Editing a nanobody against a BrnT family toxin

The target is a bacterial BrnT family toxin: MEIEWDEIKRFANLRKHGYDLAEAGMVFETPYLIDLDLRRDYGEDRWIVLGYLKGDLIVLVYTDRGEKARIISLRKATLKERRIYEKRITYRL

The starting binder is a nanobody, numbered sequentially along its chain: QVQLVESGGGLVQAGGSLRLSCAASGSPLSKYNVGWYRQAPGKQRELVAAILSVGNTNYADSVKGRFTLSRDNAKNTVYLQMNSLKPEDTAVYYCNVFGLPEYWGQGTQVTVSS

Predicted complex (target, then binder):
Amino acid sequence: MEIEWDEIKRFANLRKHGYDLAEAGMVFETPYLIDLDLRRDYGEDRWIVLGYLKGDLIVLVYTDRGEKARIISLRKATLKERRIYEKRITYRL
Amino acid sequence: QVQLVESGGGLVQAGGSLRLSCAASGSPLSKYNVGWYRQAPGKQRELVAAILSVGNTNYADSVKGRFTLSRDNAKNTVYLQMNSLKPEDTAVYYCNVFGLPEYWGQGTQVTVSS
């Protein structure tokens, strides 16, 4: 998957959450859950991903920009989100 | 917000083939990891095959080499091609999208006669 990001948002995400948007592609290399992010009306389709980055369960938000995924935010998953992940990740064979 | 409709089940003789379809509406399946599960009478539902949004496929050992998953993004549909069918493949087959929440179809019956 080809990704892009805003450099100002990249540094802000590092300061606020401790995660680098540039590394978000790794989330798609291991089991993950994904859906439309309906928590707000963003004026565009945003996708919320619950998956792993470097041993941490995280929440990734992105939007499509042509053939690229534009990474918006990356934060640690809450305990509630971890329970959802553990209950629903069943496609390992 | 994702609706799934399975089709393509039926009665087939052992050694035969069937192609199951899982057609989706509400969201593009290309974004999701999609699985086929089956449940035989008196047994727990088991994962048979999964296709990841990044294109990787995984198969249960009992179906490797006989079943093939594919995806048609233009038709928003995932297919399970089932070849060399055996009586033990008899089950209701369910399509599942690994979303938040997870989405299931209503199932399609596959019956393989000896």

Every structure and outcome here is a prediction, and none rests on a binding measurement.

The binder's L100, in CDR3, lies against target L33 and D35 and forms a backbone hydrogen bond to D35. Does L100->F reduce predicted affinity? No, affinity seems steady. F100 keeps those contacts and also reaches target I34, L50 and I84. This mostly hydrophobic patch apparently accepts a ring without rewarding it, and the starting sequence remains the working design.

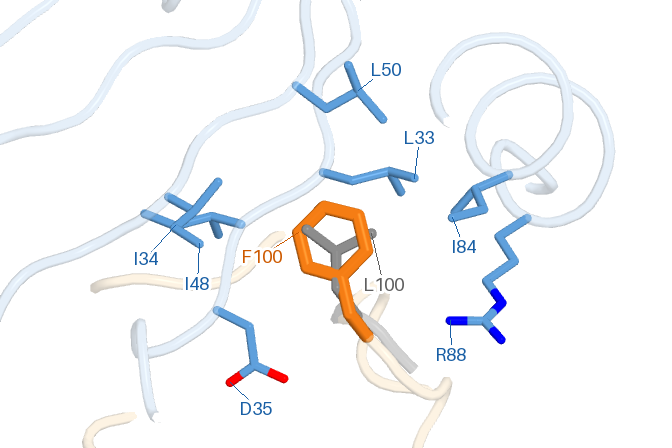
L100->F near target L33, D35, L50 and I84, with the old side chain gray, the new one orange and target residues blue. In every panel, a dashed line is a polar contact in that particular model; some don't hold up in repeat predictions, and the text doesn't count them.

Next door, the binder's G99 only grazes target I34, D35 and R88. Is modelled binding with G99->N tighter, looser or the same? Much looser. No reliable pose emerges, so the edit is dropped. The loop may need glycine's backbone freedom, or there may be no room for a side chain.

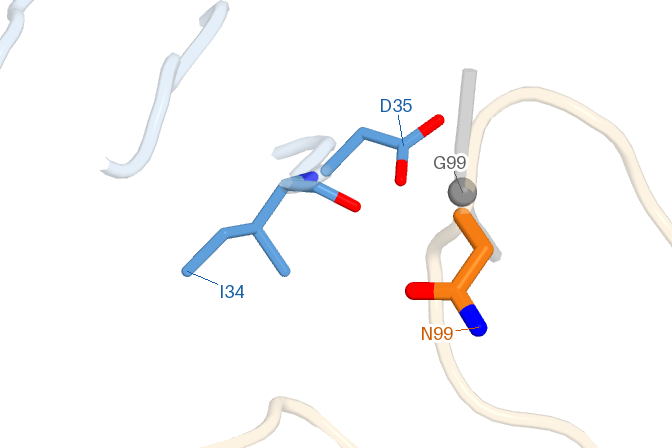
G99->N beside target I34 and D35.

In CDR1, the binder's K31 rests on target W47, hydrogen-bonds to Y62 and forms a salt bridge with D64. With K31->V, is the binder predicted to become less sticky? Yes, far less. The complex cannot be modelled with confidence, probably because short, uncharged valine can replace neither polar link. K31 stays.

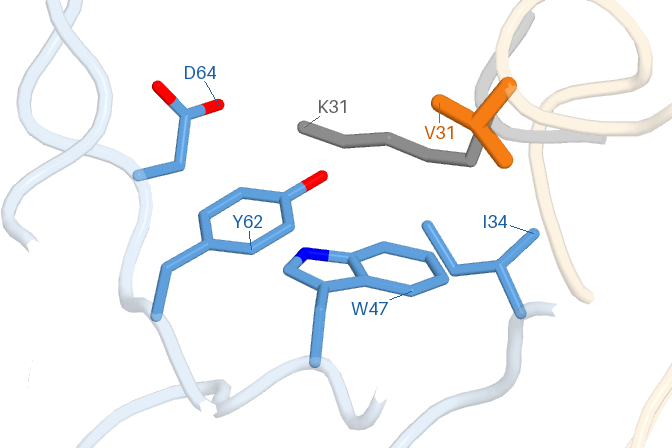
K31->V with target I34, W47, Y62 and D64.

The binder's F98, in CDR3, leans on target Y91. What happens to predicted binding with F98->N? It goes up. N98 still touches Y91, and now also contacts R88 and hydrogen-bonds to its backbone. The binder's G35 and Y37 pick up contacts with Y91, though its N33 loses a hydrogen bond there. A small amide seems to suit this spot because it can engage the target's main chain. This variant becomes the working design.

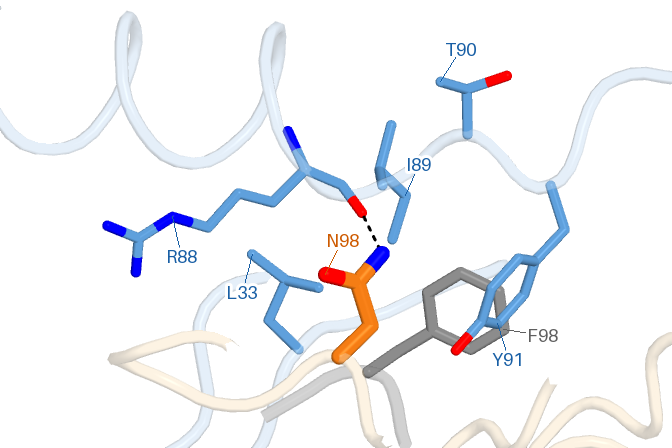
F98->N near target L33, R88 and Y91.

The binder's Y32, in CDR1, sits against target I34, D35 and W47 and hydrogen-bonds to D35. Does Y32->R reduce expected affinity? Yes, affinity seems to decrease. R32 forms a salt bridge with D35 and bonds to the I34 backbone, but leaves W47. The binder's K31 also loses W47, and its L100 loses D35. The new charge pair probably cannot repay the lost ring packing, so tyrosine is kept.

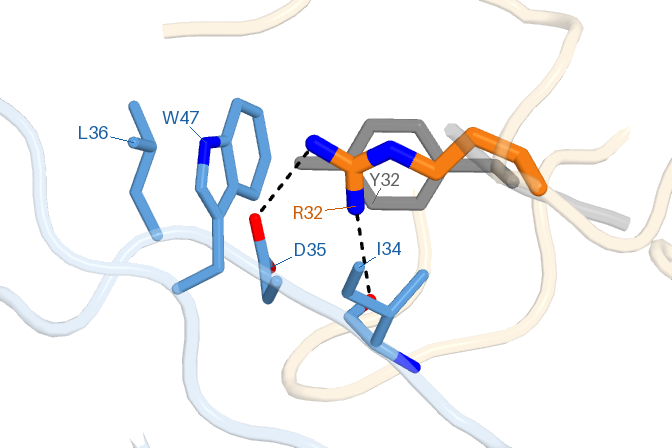
Y32->R with target I34, D35 and W47.

Back in CDR3, the binder's E102 makes only a glancing contact with target R88. What is the predicted verdict on E102->D: tighter, looser or the same? Tighter. D102 is just as marginal a partner for R88, and the only added contact is between the binder's V54 and target T30. The contacts do not really explain the gain, but D102 joins N98 in the working design.

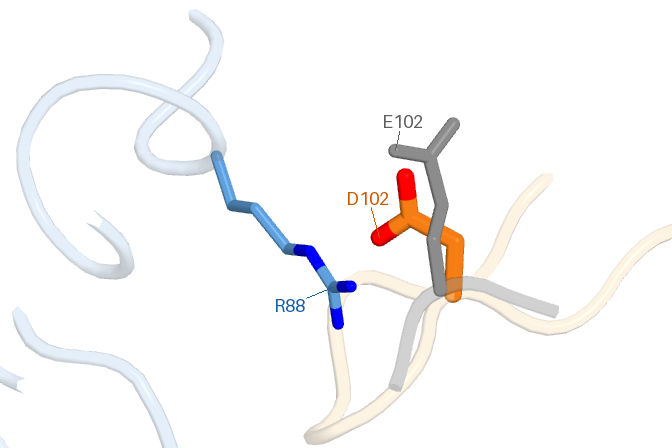
E102->D beside target R88.

That V54, in the binder's CDR2, touches target T30 and Y32. Does V54->G make the binder less sticky in the model? Yes, less sticky. Glycine holds no lasting contact, and the neighbouring S53 also slips off target Y32. Valine likely supplies useful nonpolar surface at this edge, and it is retained.

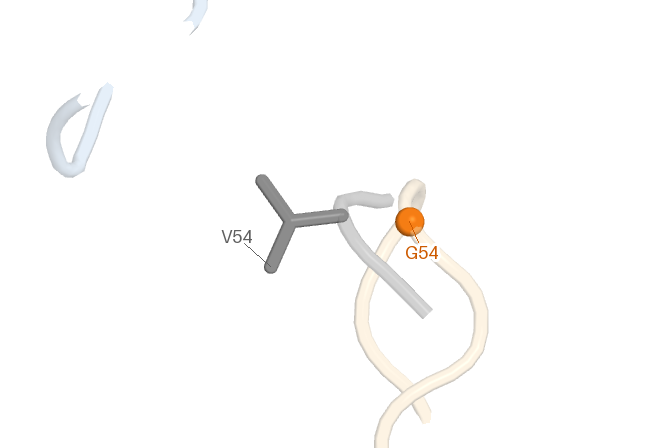
V54->G, with the old binder laid onto the new pose and no target residue close enough to draw.

Also in CDR2, the binder's L52 lies against target Y91. What is expected of binding in the L52->F variant? It likely goes down. F52 touches the same tyrosine and gains nothing else. The ring may fit less comfortably, but the contacts leave the cause open. Leucine stays.

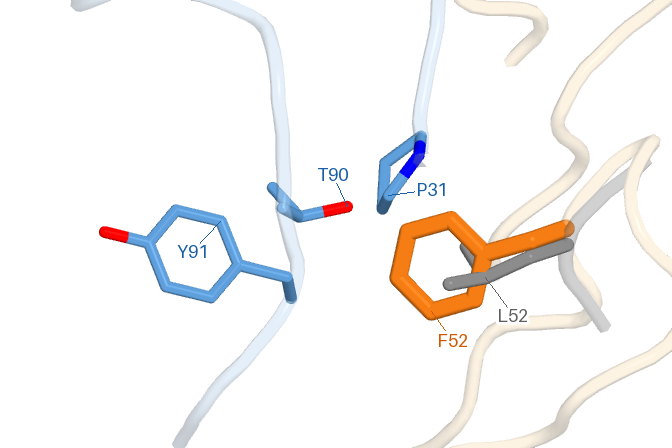
L52->F near target P31, T90 and Y91.

The binder's K31 now touches target I34 as well as W47, and keeps its links to Y62 and D64. Does K31->F reduce computed affinity? Yes, it seems to fall sharply. No dependable pose is found, and the edit is set aside. Phenylalanine is larger than valine but just as unable to pair with D64, which suggests that bulk cannot replace lysine's charged tip.

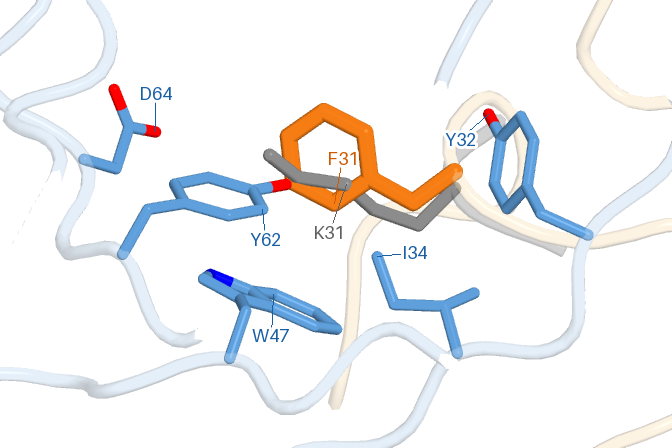
K31->F with target I34, W47, Y62 and D64.

In the working design, the binder's N98 contacts target L33 and hydrogen-bonds to the R88 backbone. Does the reversal N98->F give tighter, looser or unchanged binding in the prediction? Much looser. F98 merely brushes L33, I34 and R88, without its original hold on Y91. The binder's G99 gains a backbone bond to R88, but its K31 leaves target I34 and its V54 leaves target Y32. The amide again looks the better fit and is kept, though why this loss exceeds the earlier gain is unclear.

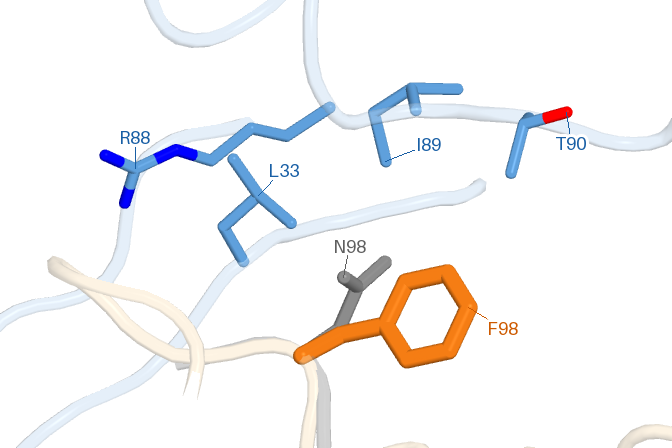
N98->F near target L33, R88 and T90.

The binder's P101, in CDR3, has only faint contact with target D35 and R88. With P101->D, is the binder expected to become less sticky? No, it becomes stickier. D101 forms a backbone hydrogen bond to R88, despite bringing its negative charge close to D35. The pose shifts: the binder's N33 trades a bond to the backbone of target Y32 for one to that of L93, while its Y37 bonds to the Y91 backbone and touches L93. Removing proline may let the loop settle differently, so the gain need not come from the charge. D101 enters the working design.

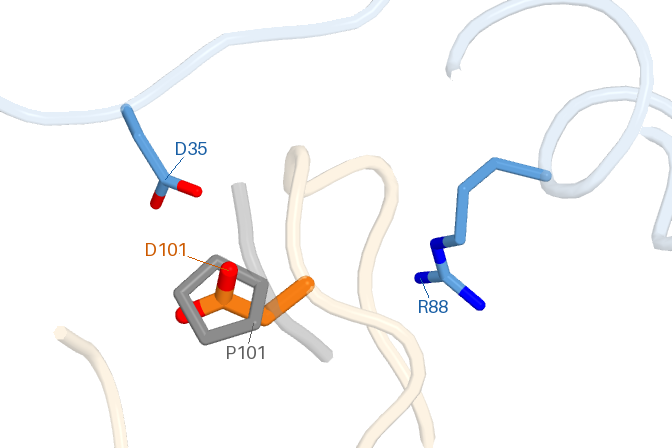
P101->D with target D35 and R88.

In this new pose, the binder's Y32 still contacts target I34, D35 and W47 and hydrogen-bonds to D35. What happens to modelled binding with Y32->F? It goes down. The ring stays on I34 and W47 but loses D35. Although the binder's Y103 picks up a bond to D35, its N33 and Y37 lose their new links to target L93 and Y91. Taken with the arginine result, this suggests the site needs both a ring and a polar tip. Tyrosine remains.

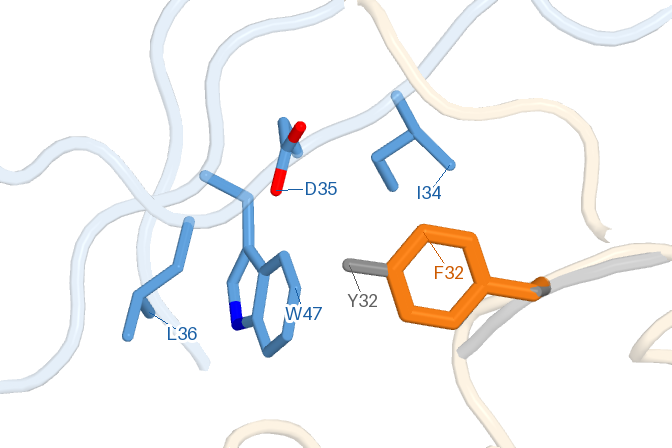
Y32->F with target I34, D35 and W47.

The binder's S53, in CDR2, is only just in reach of target Y32. Does S53->T reduce predicted affinity? No, affinity seems steady. Threonine makes the same light contact, so its extra methyl group probably finds little to gain or disturb. The working design keeps serine.

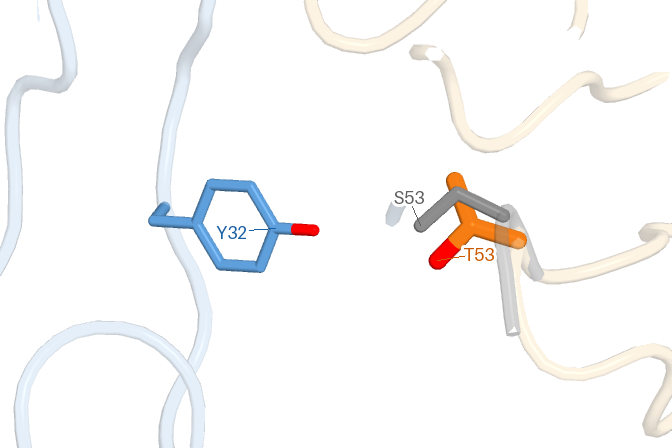
S53->T beside target Y32.

The binder's L100 now lies against target L33, D35 and L50, with its backbone bonded to D35. Is binding with L100->K predicted to be tighter, looser or the same? Much looser. The variant has no trustworthy pose and is discarded. A patch that accepted phenylalanine likely resists burying a charge, even with acidic D35 nearby.

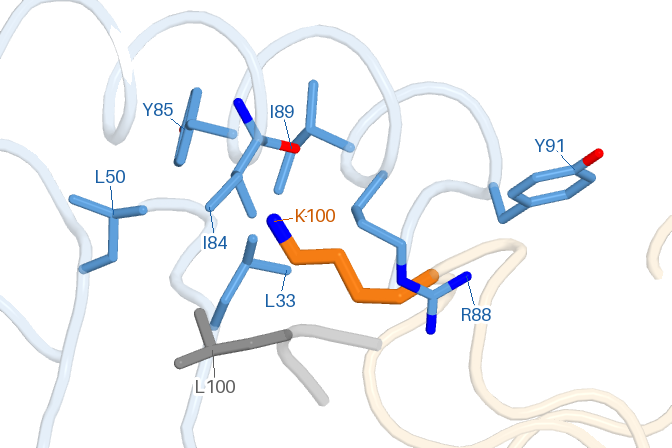
L100->K laid onto the earlier design's pose, near target L33, L50, I84 and R88.

Since the pose shifted, the binder's N98 hydrogen-bonds to the backbone of target Y32, pairs main chain to main chain with I34, and touches L93. Does N98->D leave the binder less sticky in the model? Yes, far less. Only the I34 pairing survives, and the binder's N33, Y37 and W104 lose contacts with target L93 or Y91. Aspartate has asparagine's shape but, like phenylalanine, has no side-chain hydrogen-bond donor, which may be the key. It also adds charge to an already acidic loop. N98 stays.

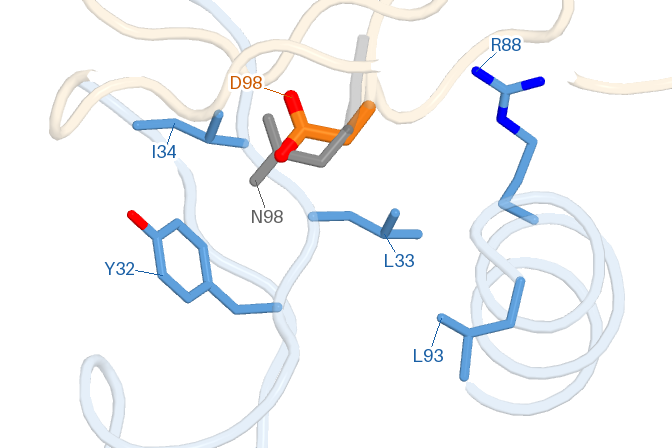
N98->D with target Y32, I34, R88 and L93.

The binder's L100 still rests on target L33, D35 and L50. What happens to predicted binding with L100->E? It drops steeply. Again no convincing pose appears, and leucine is retained. Since both charges fare badly while phenylalanine is tolerated, the position appears to need a hydrophobic side chain. Repulsion from D35 could add to glutamate's cost.

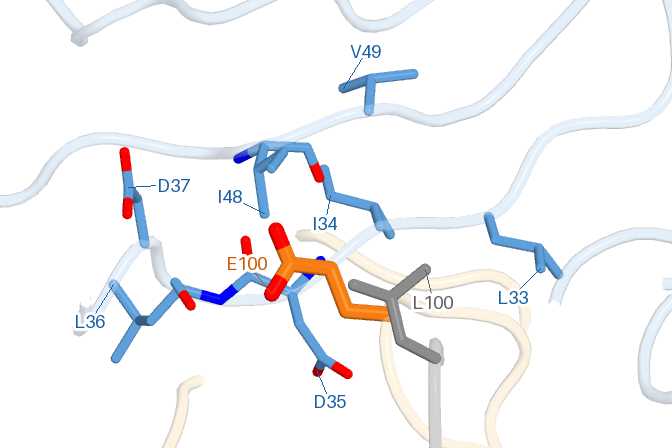
L100->E laid onto the earlier design's pose, near target L33, D35 and I48.

The binder's K31 continues to touch target W47 and to bond with Y62 and D64. Does K31->Y reduce expected affinity? Yes, it seems to decrease greatly. Y31 touches only I34, with all of lysine's partners lost, and the binder's D102 comes away from target K87. A hydroxyl is apparently no substitute for the long, positive side chain, so the edit is not kept.

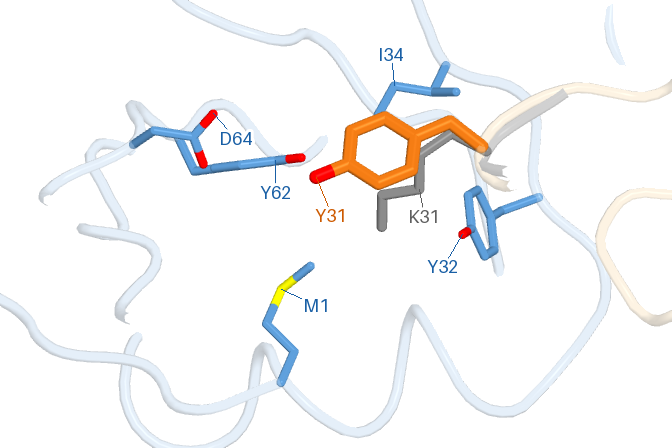
K31->Y with the old binder laid onto the new pose, near target I34, Y62 and D64.

The best design overall carries F98->N, P101->D and E102->D, and is predicted to bind far better than the start, with a confidently modelled interface: QVQLVESGGGLVQAGGSLRLSCAASGSPLSKYNVGWYRQAPGKQRELVAAILSVGNTNYADSVKGRFTLSRDNAKNTVYLQMNSLKPEDTAVYYCNVNGLDDYWGQGTQVTVSS

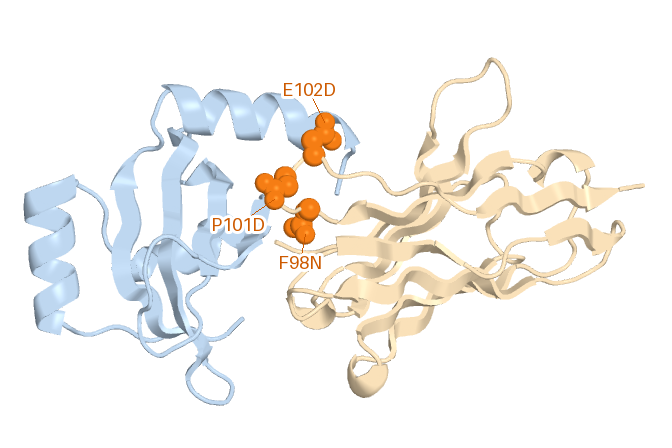
The whole final complex, with the target pale blue, the binder pale orange and side chains that differ from the start as orange spheres.

The predictions favor a binder that holds the target's strands with CDR1 and CDR3. Binder position 31 wants lysine, lying on target W47 and reaching Y62 and D64; valine and aromatic rings are best avoided there. Position 32 wants tyrosine, with its ring on target I34 and W47 and a hydrogen bond to D35. Position 100 wants leucine or phenylalanine against target L33 and L50, and neither kind of charge.

Around that hydrophobic anchor, the predictions favor small or polar residues in CDR3: a neutral amide at 98 to bond with the target's backbone, glycine at 99, and aspartate at 101 and 102. In the final model this loop makes several backbone bonds to target R88, and D102 forms a salt bridge with it, while the binder's N33, Y37 and W104 hold target Y91 and L93. In CDR2, leucine is preferred to phenylalanine at 52 and valine to glycine at 54, while 53 accepts serine or threonine.